How does an antibody grip a surface where a few hydrophobic side chains lie among acids, lysines and the polar backbone of a loop? That is the problem posed by this site on a helix-turn-helix transcriptional regulator. Every structure and outcome here comes from computational prediction, with nothing measured in a laboratory.

Target: MVNIRKLKAKLVEKDISIIELANVLGIDKSTVYRKLNKSGENFTVKDVEKISKALSLTYDDINDIFFTNVVA

Starting antibody Fv: VH: QLQLQESGPGLVKPSETLTLTCTVSGGSIMTNLISWVWIRQPPGKGLEWIGHIYYDGNTNYNPSLKSRVTVSVDTSKNQFSLKLNSVAATDTALYYCARIPAIQPANDADIWGQGTLVTVSS VL: QSALTQPASVSGSPGQSITISCTGTSSDIGDDNLVSWYQQHPGKAPELMIYKVSKRPSGVSDRFSGSKSGNTASLTISGLQAEDEADYYCSSLTDNFTYVFGGGTKLTVL

Computed backbone of the complex, before any changes:
Amino acid sequence: MVNIRKLKAKLVEKDISIIELANVLGIDKSTVYRKLNKSGENFTVKDVEKISKALSLTYDDINDIFFTNVVA
Amino acid sequence: QLQLQESGPGLVKPSETLTLTCTVSGGSIMTNLISWVWIRQPPGKGLEWIGHIYYDGNTNYNPSLKSRVTVSVDTSKNQFSLKLNSVAATDTALYYCARIPAIQPANDADIWGQGTLVTVSS
Amino acid sequence: QSALTQPASVSGSPGQSITISCTGTSSDIGDDNLVSWYQQHPGKAPELMIYKVSKRPSGVSDRFSGSKSGNTASLTISGLQAEDEADYYCSSLTDNFTYVFGGGTKLTVL
Repeated sequence: MVNIRKLKAKLVEKDISIIELANVLGIDKSTVYRKLNKSGENFTVKDVEKISKALSLTYDDINDIFFTNVVA
Repeated sequence: QLQLQESGPGLVKPSETLTLTCTVSGGSIMTNLISWVWIRQPPGKGLEWIGHIYYDGNTNYNPSLKSRVTVSVDTSKNQFSLKLNSVAATDTALYYCARIPAIQPANDADIWGQGTLVTVSS
Repeated sequence: QSALTQPASVSGSPGQSITISCTGTSSDIGDDNLVSWYQQHPGKAPELMIYKVSKRPSGVSDRFSGSKSGNTASLTISGLQAEDEADYYCSSLTDNFTYVFGGGTKLTVL
């Protein structure tokens, strides 16, 4: 379960562009756009691992972004 | 502080395999999101990207060279290597290794070796 | 043939500004692609001057600036000095995660 709003905020905070995120994930830009906009494609467990490393996320960040409770 | 040094033969015969090694000192090759890169420059000509590798083994190659190129990493020796098969006179060039971050923050610039000249001649 | 097209040479007088262009396809140097610029003095390894289109590494003079519009990136050097005389290469990370270089531009300071 991914909090896309918090993920996008973290990308802006870390100055990570779409092409850089696509490179990290090993997928094309259009797929990254779809994942970020929830256009029928979710982040995989492997994506979460790669993003967490690339953004140097803390455990708190990982929980807030990727393991969010259903209460928004 | 972090430095890269190319090593290998200066002379290679046509049709043989060129092998170059880049030794990384003052830092670890096992660094996340760093591409370890080979670039070449024929005498008096421009720069040509050959390929790069991440320490986990993932590679990208110049499509025009892909059939002849292998880049590999040896984490135990803190080195990465270029293998170019079936060389010809057109492969004569100054060969650079470089450290290029895949995600570049403002203060993490590229680092290049000094280059090593490889001549392909009979 | 280089994937990115640069002028072969440009020249300017001390104190002037010059601009070097770098053009390619939309997949090579389009809106989302990240462009770098390298300066190379004779006998030396290239040095990064601009990355991510318009950002400067620590230690690079603010006389160097970068921009991109459409499929054309530009390096502008203001207040030209004799030491700016060098070869300049653009590079881009393409949509296929390969790097491409321009053919290089020789800058002469007259």

Numbering runs sequentially along each chain. Binder residues carry the label VH or VL, and unlabelled residues belong to the target. Each variant is made from the incumbent, the best design so far, which is initially the starting Fv.

VH I103 rests against I16, E20 and V24, and VL F97 against I19, A22, N23 and I27. If VH I103R and VL F97K are the only edits, does binding stay the same?

Result: No, it is predicted to decrease, and no reliable pose emerges. Placing charges at two hydrophobic contacts is a plausible cause.

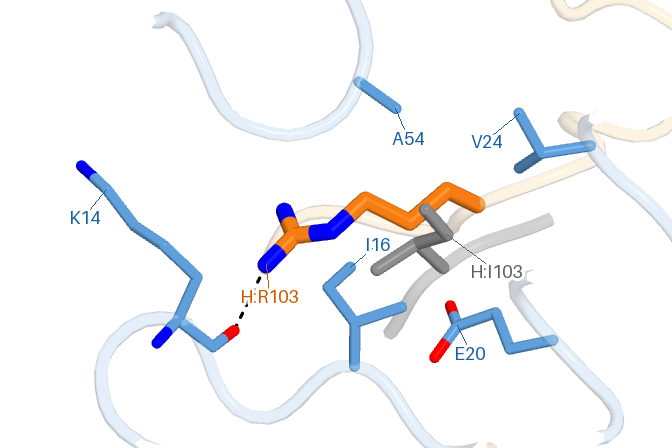
VH I103R near I16, E20 and V24, with the old side chain gray, the new one orange and target residues blue. Dashes in these pictures mark polar contacts in a single prediction; some don't hold up in repeat predictions, and the text doesn't count them.

VH L33 touches A54, VL K52 forms salt bridges with D15 and E20, and VL D95 forms one with K29. Does a variant with VH L33K, VL K52F and VL D95V bind more tightly than the incumbent?

Result: No, much less tightly in the prediction. Its placement is uncertain, but losing complementary charges probably contributes.

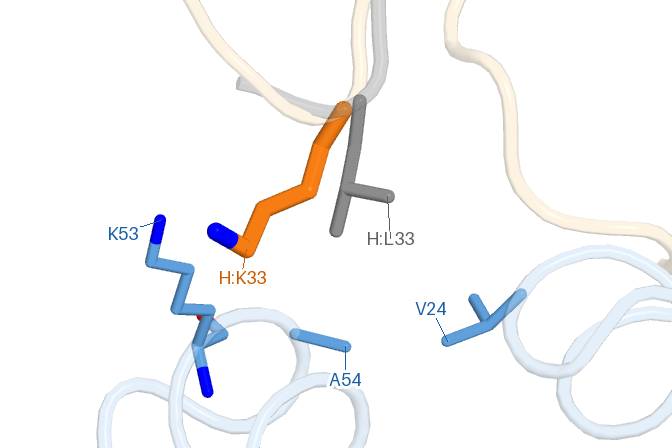
VH L33K near V24, K53 and A54, overlaid on the earlier pose.

VL K55 pairs with D15, as VL D95 does with K29. Could VL K55N with VL D95L weaken the interaction?

Result: Yes, it is expected to weaken greatly. There is no dependable structure to inspect, though neither neutral replacement can form a salt bridge.

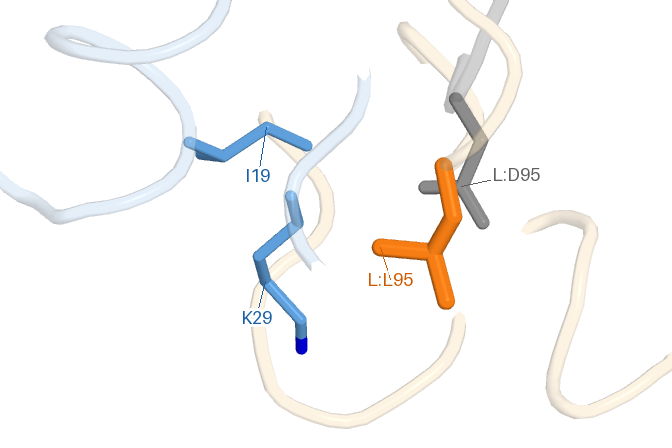
VL D95L beside I19 and K29.

VH N32 grazes K53, VH I103 meets I16, E20 and V24, and VL K55 pairs with D15. Is binding unchanged by VH N32Q, VH I103H and VL K55H?

Result: No, computed binding falls, and the pose is unresolved. Histidine may substitute poorly for both an aliphatic contact and a full positive charge.

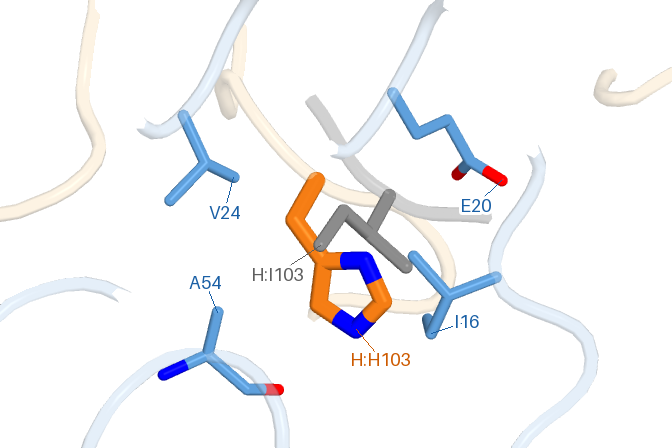
VH I103H among I16, E20, V24 and A54.

VH N32 brushes K53, VL L34 contacts I19 and E20, VL K52 bridges D15 and E20, and VL F97 covers I19, A22, N23 and I27. Do VH N32Y, VL L34V, VL K52L and VL F97L tighten binding?

Result: No, predicted binding loosens. VH Y32 lies against K53, VL L97 trades I19 for G26, and VH D56 gains a salt bridge to K50. These changes apparently cannot offset the lost VL K52 bridges and the retreat of VL V34 from I19 and E20.

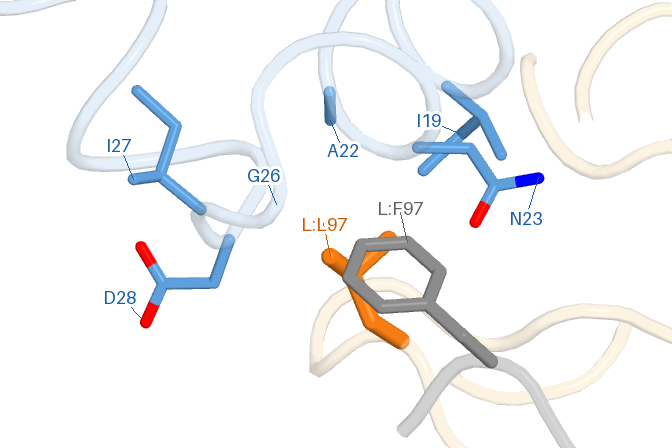
VL F97L near I19, A22, N23, G26 and I27.

VL L93 skims N23, VL D95 pairs with K29, and VL F97 spans the surface from I19 to I27. Could VL L93D, VL D95N and VL F97D weaken the interaction?

Result: Yes, a large loss is predicted, with no trustworthy pose. The variant removes a paired acid and adds two that may be costly to bury.

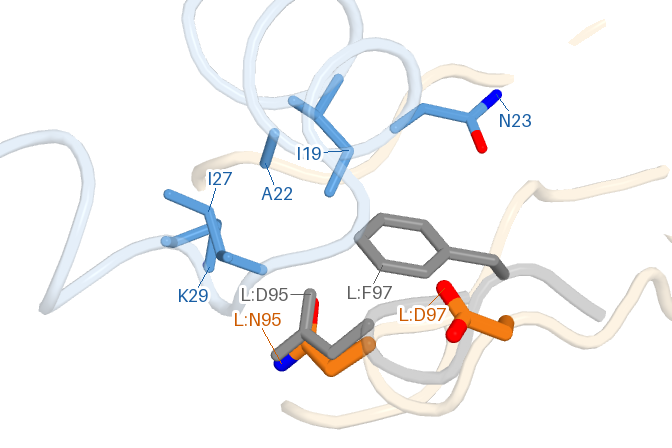
VL F97D and VL D95N near I19, N23, I27 and K29, overlaid on the earlier pose.

VH N32 just reaches K53, while VL L34 sits against I19 and E20. If only VH N32Q and VL L34Y change, does binding hold steady?

Result: No, modelled binding drops sharply. Tyrosine may be too bulky here, but without a settled pose that remains a guess.

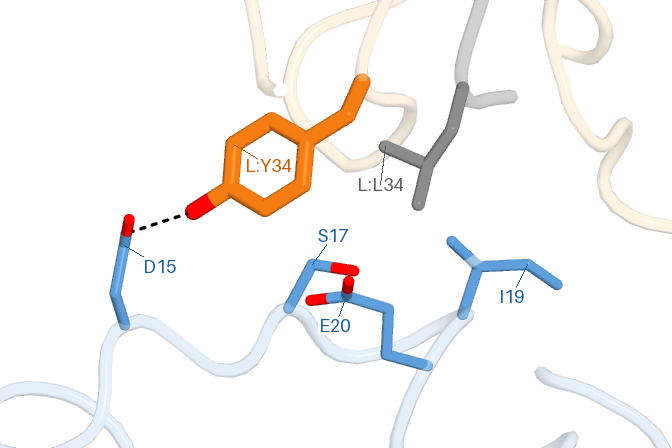
VL L34Y beside S17, I19 and E20.

VH N58 has no lasting target contact, and VL F97 covers I19, A22, N23 and I27. Does the variant with VH N58I and VL F97S bind more tightly?

Result: Yes, it is predicted to, and it becomes the incumbent. VL S97 hydrogen-bonds to the backbone of A22, N23 and I27, while VH I58 and VH D56 engage K50. VH I103 reaches A54, although VH Q104 loses its backbone bond to E20. A small hydroxyl group may suit the exposed backbone better than a ring does, but neither edit is tested alone.

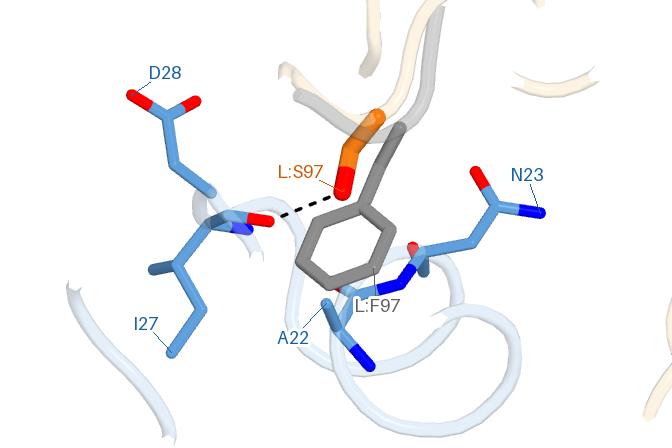
VL F97S near A22, N23 and I27, with the old binder overlaid on the new pose.

VH N32 now leans on K53, VH Y54 bonds to N23 and touches V24, VH A102 grazes E20 and V24, and VL N96 meets D28. With VH N32D, VH Y54M, VH A102L and VL N96R, does binding remain the same?

Result: No, predicted binding increases, and all four edits carry forward. VH D32 adds a salt bridge to K53 and VH L102 settles against V24, which plausibly outweighs the fainter contacts of VH M54 and the separation of VH I58 from K50. VL R96 still touches D28, without a salt bridge.

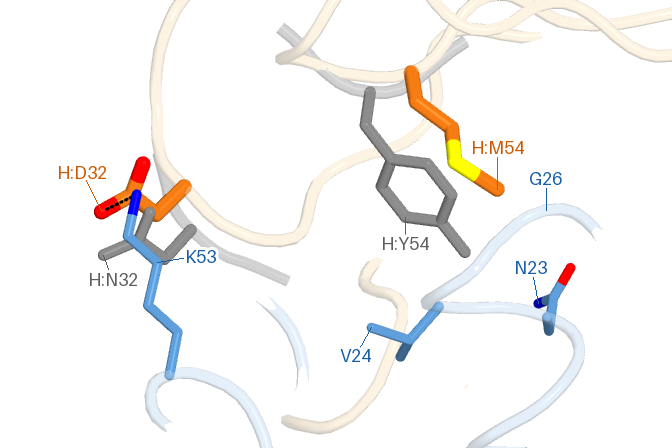
VH Y54M and VH N32D with N23, V24, G26 and K53.

VH M54 skims N23, V24 and G26, VH N107 has no steady partner, and VL S97 bonds to the I27 backbone. Could VH M54L, VH N107D and VL S97N weaken the interaction?

Result: Unlikely; it is expected to stay similar, and the incumbent stands. VL N97 lies against G26 and I27, and new hydrogen bonds from VH L102 to N23 and VL D32 to I19 may compensate for the one serine made.

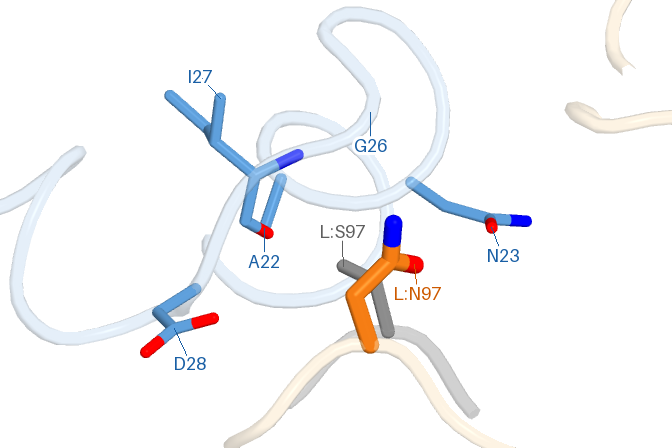
VL S97N beside G26, I27 and D28.

Neither VH M30 nor VH Q104 steadily contacts the target, while VL Y99 hydrogen-bonds to N23. Do VH M30K, VH Q104G and VL Y99H give tighter binding?

Result: Yes, computed binding is tighter, making this the incumbent. The VH G104 backbone bonds to E20, perhaps helped by glycine's flexibility. VH L33 and VH M54 close on V24, and VH D56 gains a bridge to K46. VH K30 finds no partner and VL H99 only brushes N23, so the gain may reflect a broader resettling.

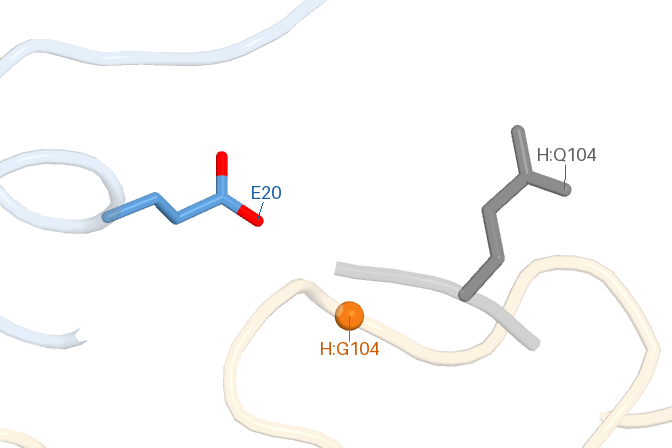
VH Q104G beside E20, with the old binder overlaid on the new pose.

VH D56 bridges K46 and K50, VL L34 contacts I19 and E20, and VL D95 holds K29 through both charge and backbone. If VH D56E, VL L34T and VL D95M are the only differences, is binding preserved?

Result: No, it is predicted to fall steeply. VH E56 keeps only K50, and VL T34 only I19. VL M95 touches K29 and retains the backbone bond but loses the salt bridge. Reduced charge pairing probably contributes.

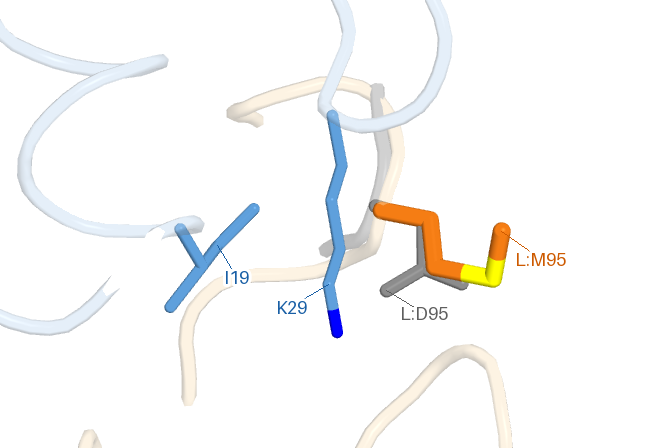
VL D95M near I19 and K29.

VH L102 rests on N23 and V24, VL R96 touches D28, and VL S97 bonds to the A22 and I27 backbone. Does a variant with VH L102Y, VL R96G and VL S97G bind more tightly?

Result: No, far less tightly as modelled. VH Y102 keeps the packing but loses a backbone bond to N23, and VH G104 lets go of E20. Both new glycines merely graze D28; they sacrifice contacts and may leave their loop too mobile.

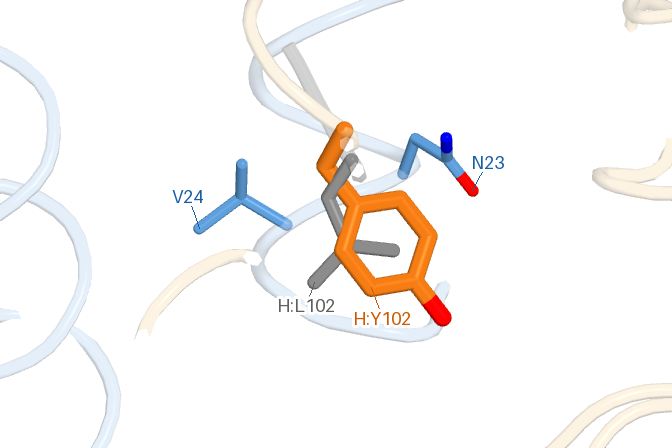
VH L102Y beside N23 and V24.

VH M54 contacts V24, VH G104 bonds to E20, and VL S97 bonds to A22 and I27. Could VH M54F, VH G104Q and VL S97N weaken the interaction?

Result: Yes, weakening is predicted. VH F54 shifts to G26, VH Q104 loses the E20 bond, and VL N97 exchanges hydrogen bonds for packing against G26 and I27. Because VL S97N also appears in an earlier neutral variant, suspicion leans toward the VH edits.

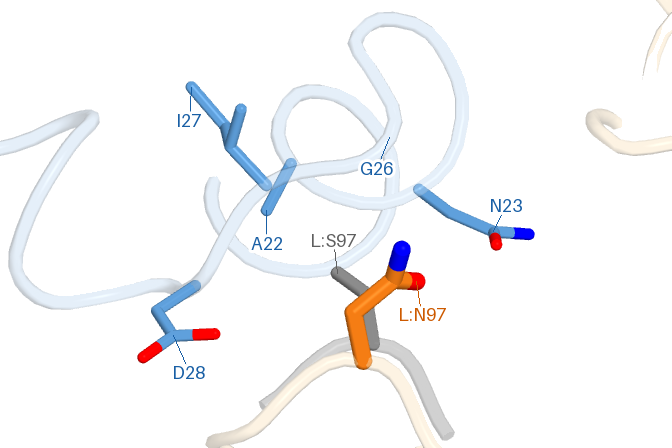
VL S97N near A22, G26 and I27.

VH L33 touches V24 and A54, VH I103 touches A54, VL L93 meets I19 and N23, and VL T94 skims I19. Does binding stay level with VH L33G, VH I103L, VL L93S and VL T94L?

Result: No, a large decrease is computed. VH L103 adds I16, E20 and V24, but VH G33 loses contact and VL S93 nearly does. VH M54 and VH L102 also leave V24, suggesting that the removed leucines support a wider hydrophobic cluster.

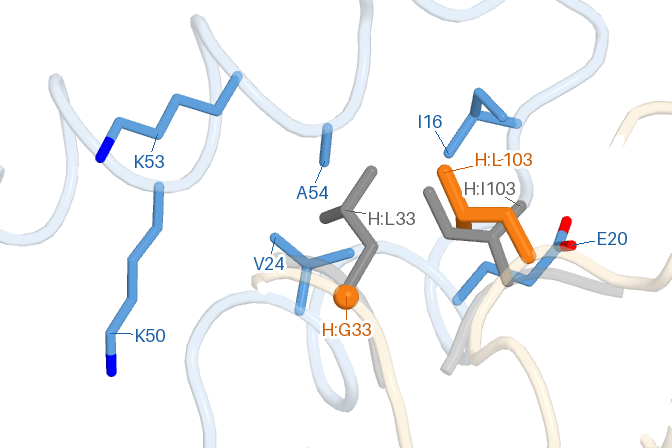
VH I103L and VH L33G among I16, E20, V24 and A54.

VL K52 pairs with D15 and E20, VL R96 meets D28, and VL S97 bonds to A22 and I27. Do VL K52E, VL R96K and VL S97D tighten the grip?

Result: No, predicted binding is far weaker. The pose is undetermined, but repulsion between VL E52 and the two target acids is a likely factor.

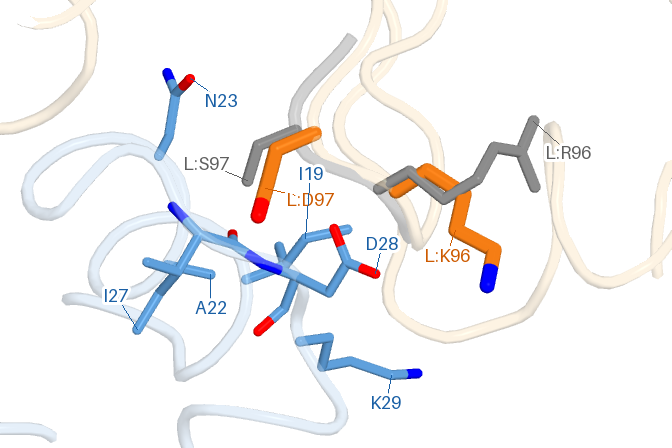
VL S97D and VL R96K near A22, I27 and D28, overlaid on the earlier pose.

VH M54 lies against V24, VH G104 bonds to E20, and VL V53 makes no steady contact. Could VH M54L, VH G104P and VL V53D weaken the interaction?

Result: Yes, it is expected to weaken. VH L54 only brushes V24 and K50, and VH P104 loses the E20 bond, plausibly because proline lacks a backbone NH. VL D53 remains out of contact, so contacts cannot explain any part it plays.

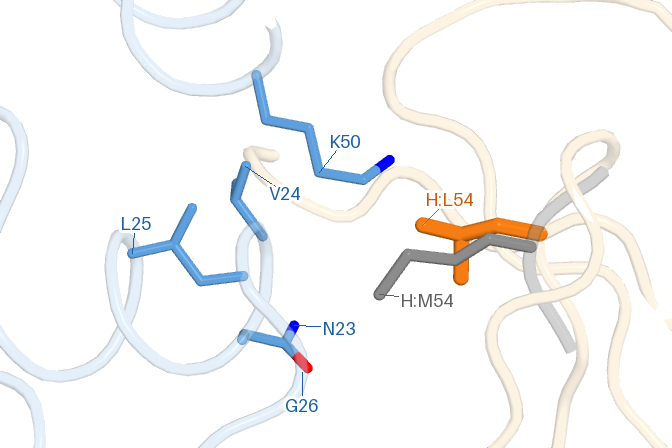
VH M54L near V24, G26 and K50.

VH I103 touches A54, and VL L34 rests on I19 and E20. Does the variant with VH I103F and VL L34G bind more tightly than the incumbent?

Result: No, less tightly by prediction. VH F103 adds I16, E20 and V24, but VL G34 loses contact, VH L33 leaves V24 and VH L102 leaves N23. The ring's wider reach seems insufficient to repay those losses.

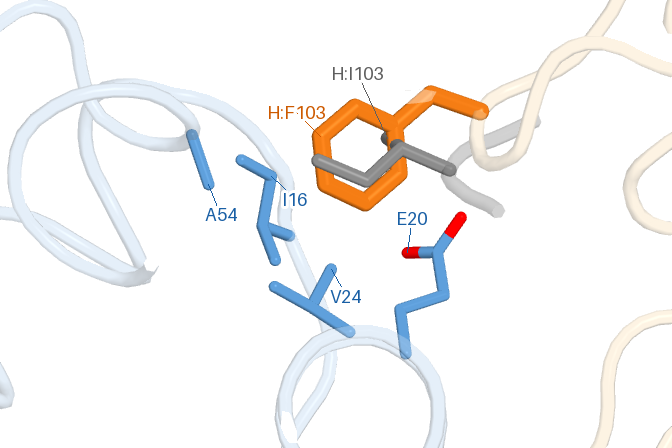
VH I103F among I16, E20, V24 and A54.

The best design overall carries VH M30K, VH N32D, VH Y54M, VH N58I, VH A102L and VH Q104G, together with VL N96R, VL F97S and VL Y99H. Its interface is modelled with confidence, and it is predicted to bind far better than the start.

Final design: VH: QLQLQESGPGLVKPSETLTLTCTVSGGSIKTDLISWVWIRQPPGKGLEWIGHIMYDGITNYNPSLKSRVTVSVDTSKNQFSLKLNSVAATDTALYYCARIPLIGPANDADIWGQGTLVTVSS VL: QSALTQPASVSGSPGQSITISCTGTSSDIGDDNLVSWYQQHPGKAPELMIYKVSKRPSGVSDRFSGSKSGNTASLTISGLQAEDEADYYCSSLTDRSTHVFGGGTKLTVL

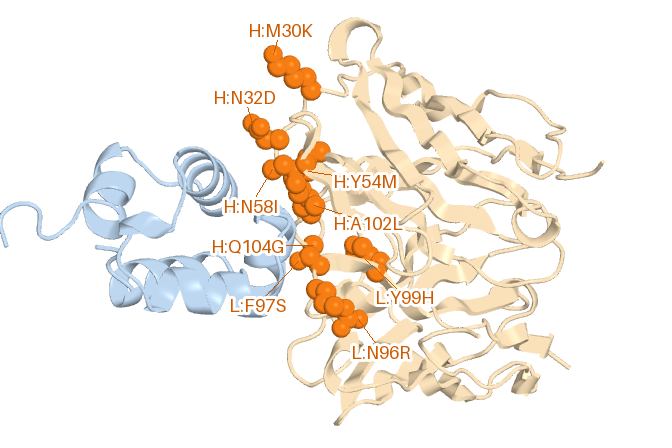
The final complex, with the target pale blue, the binder pale orange and side chains that differ from the start as orange spheres.

Since the edits always come in groups, what this target wants at any one position is an inference. The predictions favor matched charges: lysines at VL 52 and VL 55 for the acidic D15 and E20 patch, and aspartates at VL 32 and VL 95 for K29, at VH 32 for K53, and at VH 56 for K46 and K50.

They also favor medium-sized hydrophobic side chains, with VL L34 and VL L93 around I19, and VH L33, VH M54, VH L102 and VH I103 around V24 and A54. Small residues supply hydrogen bonds: glycine at VH 104 reaches E20 through its backbone, and serine at VL 97 reaches the target's backbone, though asparagine there is tolerated in one combination. The predictions disfavor variants that neutralize or reverse the paired charges, shrink the contacting leucines, crowd VL 34 with a ring, or place a charge at VH 33, VH 103 or VL 97.